Designing a minibinder against a Helicobacter barstar-domain protein

Covering a surface that mixes nonpolar side chains, charges and exposed backbone poses a chemical problem: burying carbon pays, but polar groups stripped of water need new partners. Here that surface belonged to a barstar (barnase inhibitor) domain-containing protein from Helicobacter, and the binder was a helical minibinder of 86 residues. Nothing was measured experimentally; all structures and binding effects were computational predictions.

Target sequence: MNYTKKDNRIYTLKSMDEVMLKDDKDLFVVRLDGSKLHTFDMFEKVAKAAFQTPTDENMFWLDEPGNPWVCWIEELDWLLDAGFNSFALIVENWSKALDRDSKEEKEFLLYNFQETCDYWAYEVVECSLGGEPKDFNIYLVG

Starting binder: SLSAIVQQSIRELAAYHEYLSDEELVNLFRVAAKREGVTVDDDEALEEIVADVVEVAEEVGEEELAEFIQEALKDLVEEQRAAAAQ

Co-folded model of the target and the binder:
């Protein structure tokens, strides 16, 4: 089995004009308005809905208060089974996002963004049976 | 006769639709159709359905919105299957 590590990144950009996505129907794009997402909890729940995550009873066992994000972002099988092979998360108005949270909470979200990029870039091969690297890029705009 | 996974996604969409763009709603219909075995390539058709969903969302609560979305998806799937059979 041959696998090639992806070059997944978090891009910090000034405007949407700088976002360079491939024009491909197999690319799944989530675009969120950070000015509406005032807390980590709100951000996570809205992103989860945008990624069309099925509610799974096993996800309810993640009662650790710190990181529900990891529970579903590493298991995008419902999108892979639908034929998508790459992912982009765009957060517009990033400077306004999580404005009701502490700086530490926003830094924690950034940490999880980086962990997500790394997971799909290479860790998935070792952490998931039959996992293959996928493009997963995050674009923080404004 | 939508799958349970699709029905769950629709309920979450109805709960958080205020925070999602029309583009995200289009993505939901496209993915849900694919899970029902139908590829929708007509972006204008999807955008028209989403405009209807947004309009209905102004008049009904979350449960009624989820029901409307489910029926819109069923209609889309049926139309696409009928077109492919020709």
């Amino acid at each position: 089995m041959n696998y090639t590590k992806k070059d997944n990144r978090i891009y910090t950009l000034k405007s949407m004009d700088e976002v360079m996505l491939k024009d491909d129907k197999d690319l799944f794009v989530v675009r969120l308005d950070g000015s509406k997402l005032h807390t980590f909890d709100m951000f996570e729940k809205v992103a989860k809905a945008a990624f069309q995550t099925p509610t799974d009873e096993n996800m309810f066992w993640l009662d650790e208060p710190g990181n529900p994000w990891v529970c579903w972002i590493e298991e995008l099988d419902w999108l892979l089974d639908a034929g998508f092979n790459s992912f982009a998360l765009i957060v517009e108005n990033w400077s306004k996002a999580l404005d009701r949270d502490s700086k530490e909470e926003k830094e924690f979200l950034l940490y999880n963004f980086q962990e997500t990029c790394d997971y799909w870039a290479y860790e998935v091969v070792e952490c998931s049976l039959g996992g293959e690297p996928k493009d997963f890029n995050i674009y923080l705009v404004g | 006769s939508l799958s349970a996974i699709v029905q769950q996604s629709i309920r979450e969409l109805a709960a958080y639709h205020e925070y999602l763009s029309d583009e995200e709603l289009v993505n939901l219909f496209r993915v849900a159709a694919k899970r029902e075995g139908v590829t929708v390539d007509d972006d204008e058709a999807l955008e028209e359905i989403v405009a209807d969903v947004v309009e209905v969302a102004e008049e009904v609560g979350e449960e009624e919105l989820a029901e409307f979305i489910q029926e819109a998806l069923k209609d889309l799937v049926e139309e696409q299957r009928a077109a492919a059979a020709q």

Each candidate carried mutations of the best binder so far, called the incumbent, and was compared with it.

1. The predicted affinity of p.Ile5Ser + p.Glu24Asp + p.Ala32Met rose above that of the starting binder. In helix 1, Ser5 gave up isoleucine's contact with target Pro54. In helix 2, the shorter Asp24 left target Val30 but kept the hydrogen bond to the target's Arg31 backbone, while Met32, like alanine, only grazed target Gln52. Elsewhere, binder Glu12 gained a salt bridge to target Lys48, and binder Glu23 lost one to Arg31. No single mutation could be credited, and all three were carried forward.

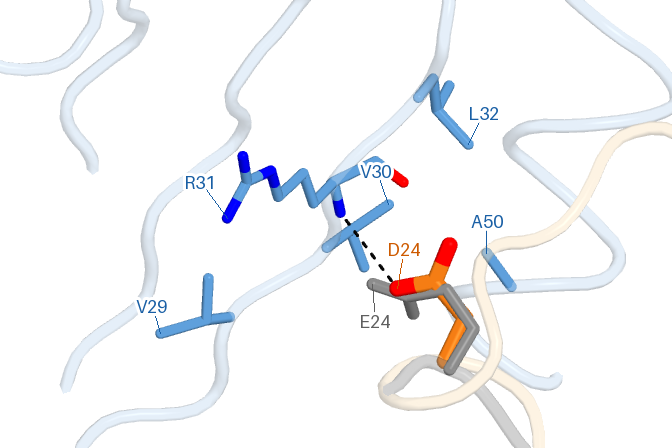
Mutation p.Glu24Asp near target Val30 and Arg31, with the old side chain gray, the new one orange and target residues blue. These views use one predicted model apiece and draw its polar contacts as dashes; only those that persist from model to model count as bonds in the text.

2. The modelled interaction of p.Ala4Tyr kept about the strength of the incumbent, which stayed. Neither side chain at this helix 1 position touched the target steadily, so the ring apparently had nothing to engage.

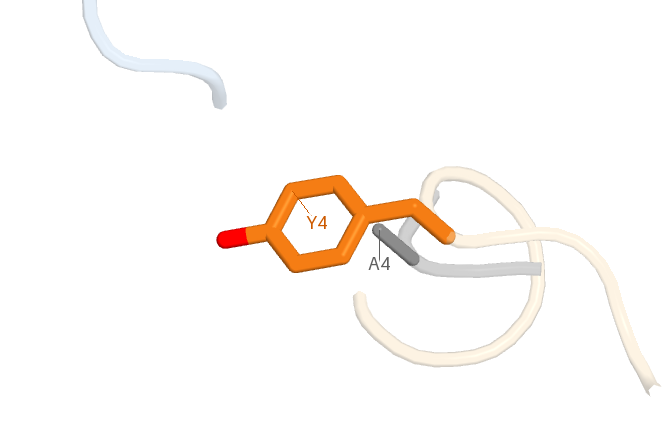
Mutation p.Ala4Tyr, with no target residue near enough to draw.

3. The bottom line on p.Ser5Phe + p.Tyr19Phe + p.Lys34Asn was far poorer predicted binding. Binder Tyr19, in helix 1, had rested against target Lys36, Leu37, Met42 and Val46, and binder Lys34 against target Ala82. The candidate could not be placed reliably, and the effect of removing the tyrosine hydroxyl remained entangled with the other changes.

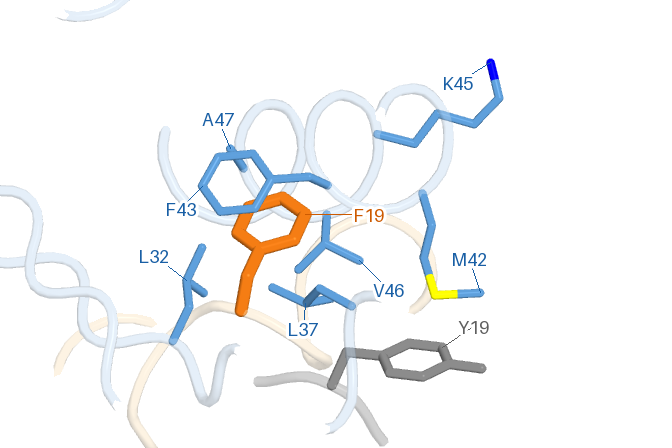
Mutation p.Tyr19Phe, overlaid on the incumbent's pose, near target Leu37, Met42 and Val46.

4. The computed affinity of p.Asn27Phe + p.Leu28His + p.Arg35Lys sank far below the incumbent's. In helix 2, Asn27 had hydrogen-bonded to the target's Val29 backbone, Leu28 had touched target Ala50 and Gln52, and Arg35 had only brushed Gln52. No dependable complex emerged. Phenylalanine's inability to replace an amide's hydrogen bonds may have contributed.

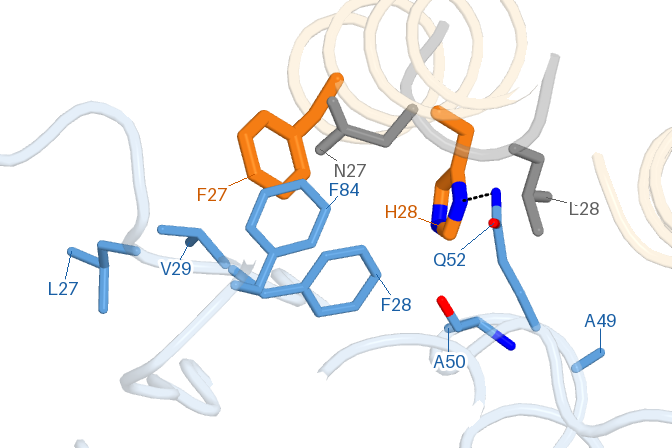
Mutations p.Asn27Phe + p.Leu28His near target Phe28, Val29, Ala50 and Gln52.

5. The predicted interaction of p.Gln8Asn + p.Tyr19Gly + p.Asn27Asp lost much strength against the incumbent, and its geometry was uncertain. The mutations shortened a side chain that had met target Thr55, deleted the ring covering target Met42 and Val46, and introduced a charge where an amide had bonded to the target's backbone. Any of these could have hurt.

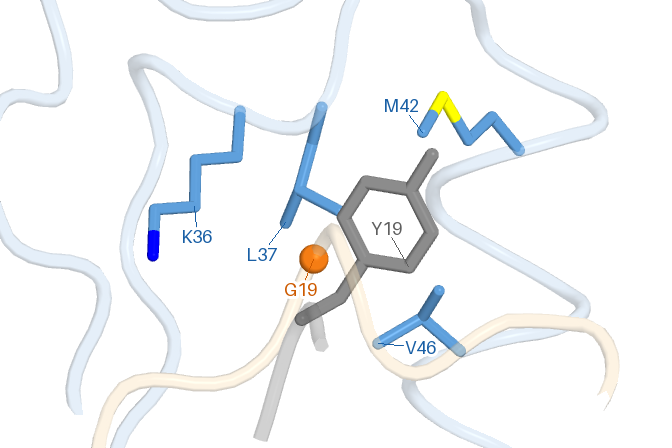
Mutation p.Tyr19Gly near target Lys36, Leu37, Met42 and Val46.

6. For p.Tyr19Ile + p.Leu20Ser + p.Lys34Arg, the verdict was much poorer predicted binding, without a trustworthy pose. Isoleucine lacks tyrosine's broad face, and serine offers little of the nonpolar surface that Leu20, in the binder's loop, had laid on target Ala50. Lost packing was plausible, although the change opposite target Ala82 could also have mattered.

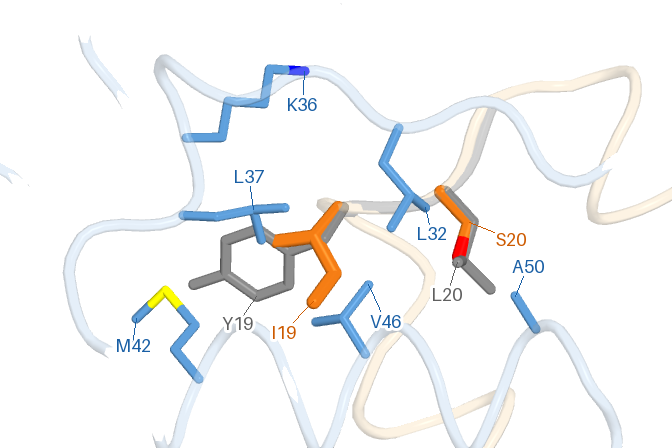
Mutations p.Tyr19Ile + p.Leu20Ser, overlaid on the incumbent's pose, near target Met42, Val46 and Ala50.

7. The expected affinity of p.Val31His fell below the incumbent's. In helix 2, Val31 had sat against target Gln52 and Leu79; histidine instead met target Phe28, Val29 and Phe84, and the binder shifted. Its Glu12 traded the salt bridge for a hydrogen bond to target Thr55, and its Tyr19 left target Lys36 and Leu37. The larger, polar ring apparently fitted only by disturbing distant contacts.

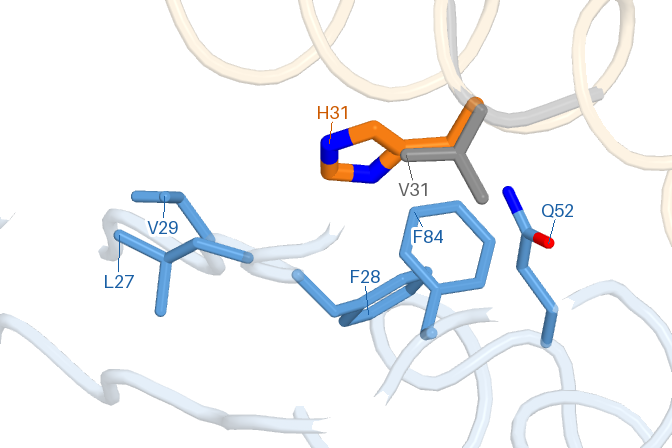
Mutation p.Val31His near target Phe28, Val29 and Phe84, with the old binder overlaid on the new pose.

8. The modelled interaction of p.Asp24Tyr was far weaker than the incumbent's, and no reliable pose was found. This lone mutation replaced the small hydrogen-bond partner of the target's Arg31 backbone, suggesting that a bulky ring was a poor substitute beside that strand.

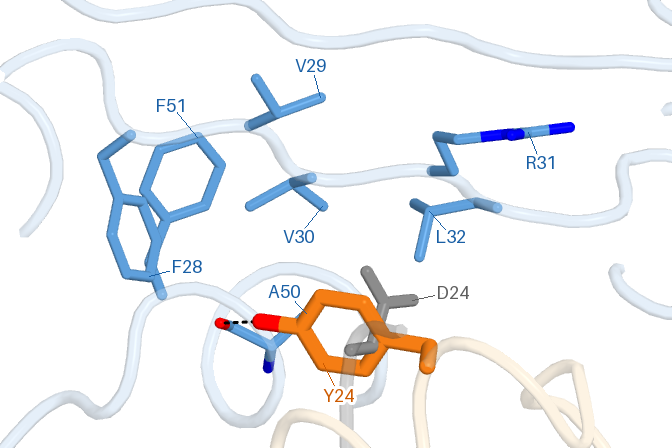
Mutation p.Asp24Tyr near target Val30, Arg31 and Ala50.

9. The result for p.Ser9Gly + p.Glu12Asp + p.Asp24Met was far poorer computed binding. Binder Asp12 touched target Ala49 instead of pairing with Lys48, and binder Met24 exchanged the backbone hydrogen bond for contact with target Phe28 and Val30. That exchange may have been costly. Binder position 9 made no lasting contact either way, though glycine can destabilize a helix.

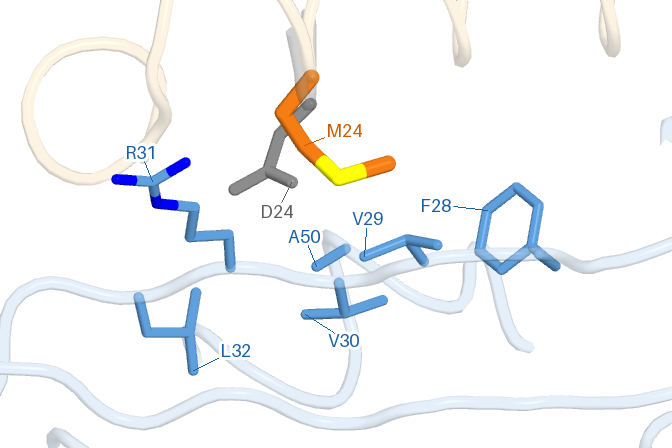
Mutation p.Asp24Met near target Phe28, Val30 and Arg31.

10. The predicted affinity of p.Glu12Phe dropped far below the incumbent's, with no credible placement. Phenylalanine could not form the salt bridge to target Lys48, and a large nonpolar ring probably suited this lysine-flanked patch less than an acid did.

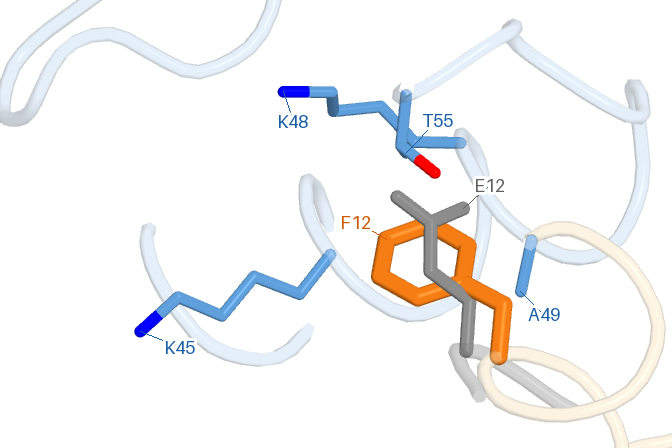
Mutation p.Glu12Phe near target Lys45, Lys48 and Ala49.

11. The computed interaction of p.Glu12Tyr + p.Tyr19Val + p.Asp24Phe weakened greatly against the incumbent, leaving the pose unresolved. The binder's acidic partners for target Lys48 and Arg31 disappeared along with its ring over target Met42, so several losses may have combined.

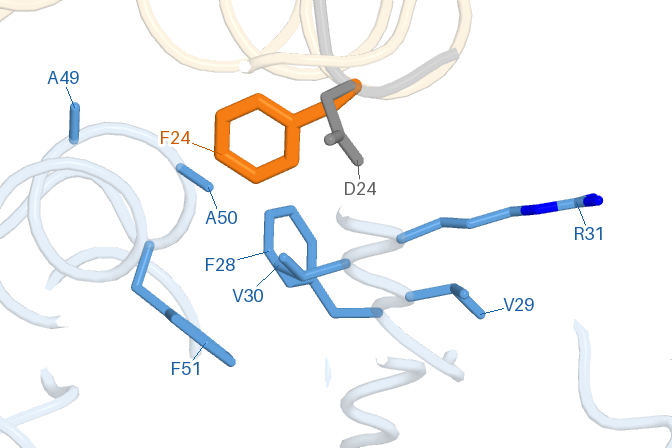
Mutation p.Asp24Phe, overlaid on the incumbent's pose, near target Val30, Arg31 and Ala50.

12. The bottom line on p.Glu12Asp + p.Tyr16Phe + p.Leu20Trp was much poorer predicted binding. Binder Asp12 again lacked the salt bridge. In helix 1, Phe16 kept target Val46 and Ala49 but lost Lys45, while binder Trp20 spread from target Ala50 onto Ala49. The missing hydroxyl or added bulk might have been responsible, but neither was tested alone.

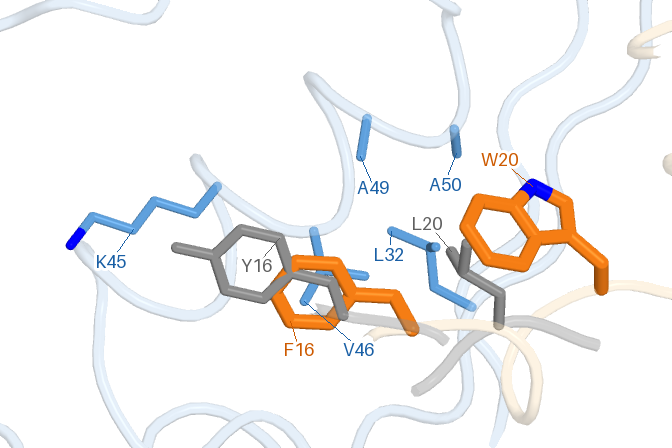
Mutations p.Tyr16Phe + p.Leu20Trp near target Lys45, Val46, Ala49 and Ala50.

13. The modelled affinity of p.Glu12Asp + p.Asp24Asn + p.Leu28Ala rose above the incumbent's. Binder Asp12 traded the salt bridge for contact with target Ala49, binder Asn24 moved its hydrogen bond to the target's Ala50 backbone, and binder Ala28 touched only target Gln52. Binder Asn27 and Arg30 both gained contact with target Phe84. A smaller residue 28 perhaps let helix 2 settle differently, though no mutation was isolated. This candidate became the incumbent.

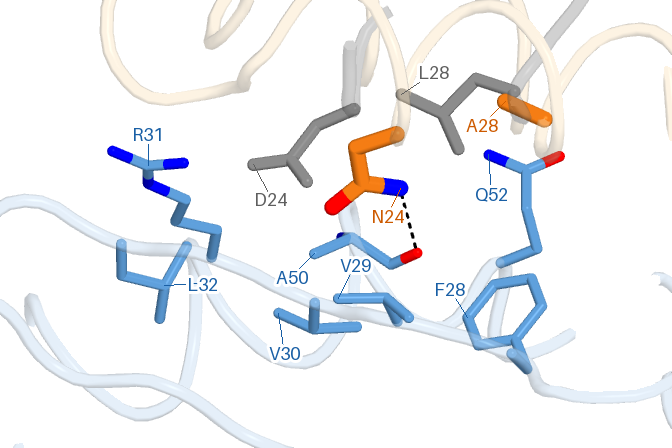
Mutations p.Asp24Asn + p.Leu28Ala near target Arg31, Ala50 and Gln52.

14. The predicted interaction of p.Asn24Trp lost much of the incumbent's strength. Tryptophan retained the hydrogen bond to the target's Ala50 backbone and added contact with target Phe28, Val30 and Gln52, while binder Arg35 left target Trp78. These contacts did not explain so large a decline.

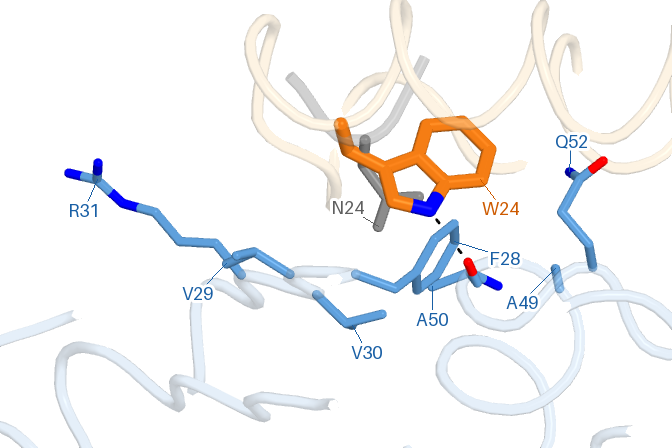
Mutation p.Asn24Trp near target Phe28, Val30, Ala50 and Gln52.

15. For p.Asp12Leu + p.Tyr16Leu + p.Asn27Tyr, the verdict was far poorer expected binding, with no settled pose. Helix 1 lost an acid beside target Ala49 and a ring spanning target Lys45, Val46 and Ala49, while helix 2 gained bulk where Asn27 had met target Phe28 and Phe84. Their separate effects remained unknown.

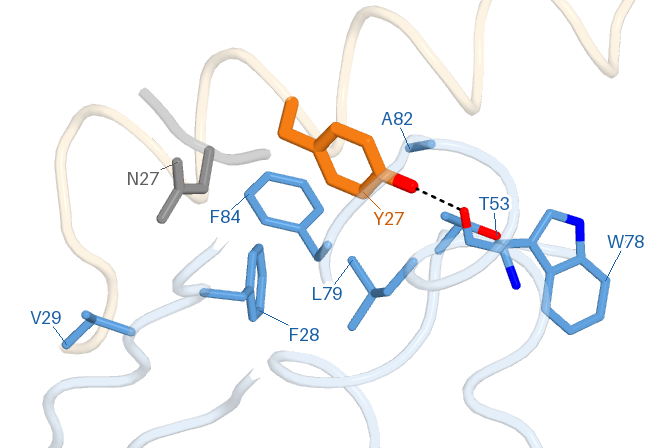
Mutation p.Asn27Tyr near target Phe28, Val29 and Phe84.

16. The computed affinity of p.Asn24Asp climbed above the incumbent's, and the mutation was kept. Aspartate returned the hydrogen bond from the backbone of target Ala50 to that of Arg31, while touching both residues and Val30. Binder Asn27 regained its bond to the target's Val29 backbone, and binder Ser9 bonded to target Gln52. A short carboxylate, well suited to accepting a backbone NH, apparently helped align helix 2 along the target's strand.

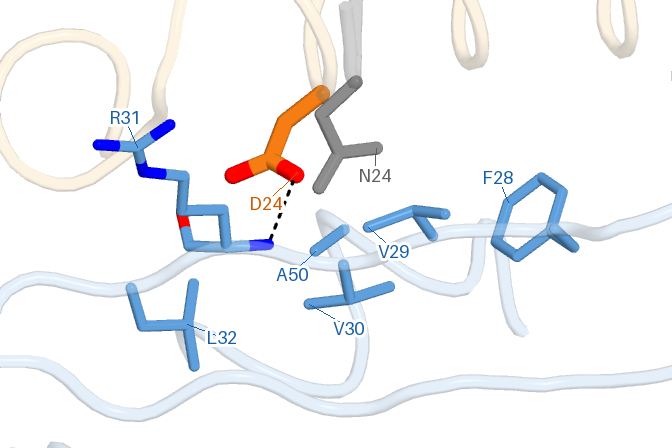
Mutation p.Asn24Asp near target Val30, Arg31 and Ala50.

17. The modelled interaction of p.Asn27Asp + p.Val31Asn + p.Arg35Tyr weakened sharply against the incumbent and gave no convincing complex. Binder Asn27 and Arg35 had bonded to the target's backbone at Val29 and Gln52, respectively, and binder Val31 had contacted target Gln52 and Leu79. Altering both bonding partners while making a nonpolar contact polar probably undermined the grip of helix 2.

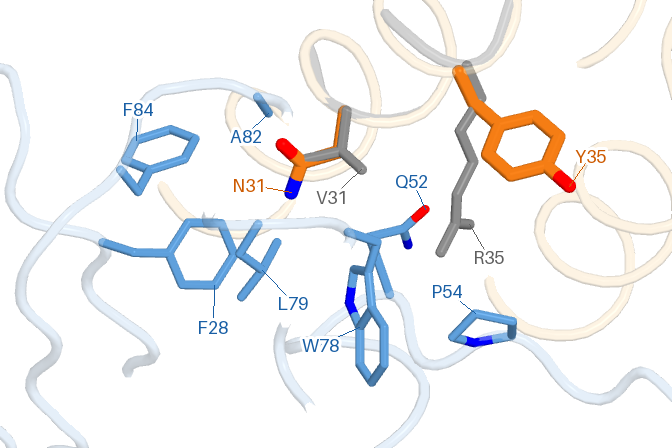
Mutations p.Val31Asn + p.Arg35Tyr, overlaid on the incumbent's pose, near target Gln52, Trp78 and Leu79.

The best design overall was candidate 16, which differed from the start by p.Ile5Ser + p.Glu12Asp + p.Glu24Asp + p.Leu28Ala + p.Ala32Met. Its predicted binding was far better than the starting binder's, and its interface was modelled with confidence.

Final binder: SLSASVQQSIRDLAAYHEYLSDEDLVNAFRVMAKREGVTVDDDEALEEIVADVVEVAEEVGEEELAEFIQEALKDLVEEQRAAAAQ

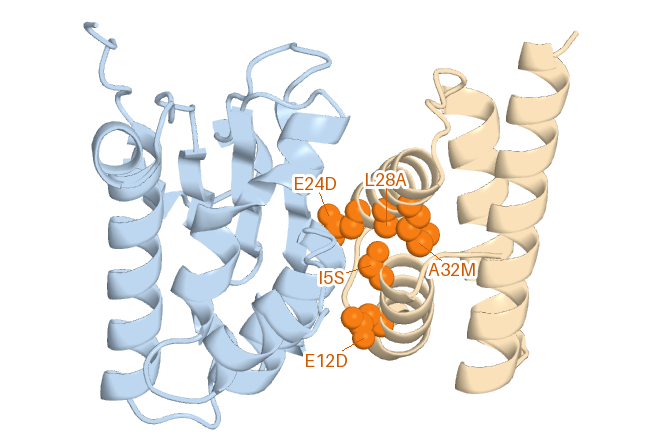
The final complex, with the target pale blue, the binder pale orange and side chains differing from the start as orange spheres.

The predictions favored short polar side chains along the target's strand: binder Asp24 for the backbone of target Arg31, and binder Asn27 for that of target Val29. The evidence was clearest at position 24, where aspartate beat asparagine and aromatic rings fared badly. Binder position 12 suited an acid better than phenylalanine, although its salt bridge was dispensable.

For packing, the favored binder kept Tyr16 and Tyr19 over the target helix bearing Met42 and Val46, and its Leu20 on target Ala50. It set compact Ala28 and Val31 against target Gln52, and the long chains of Arg30, Lys34 and Arg35 against target Phe84, Ala82 and Trp78. Most of these preferences rested on combined mutations or contacts alone. Overall, the predictions favored preserving the tyrosines and backbone hydrogen bonds, avoiding histidine at binder position 31, and keeping large rings out of binder positions 12 and 24.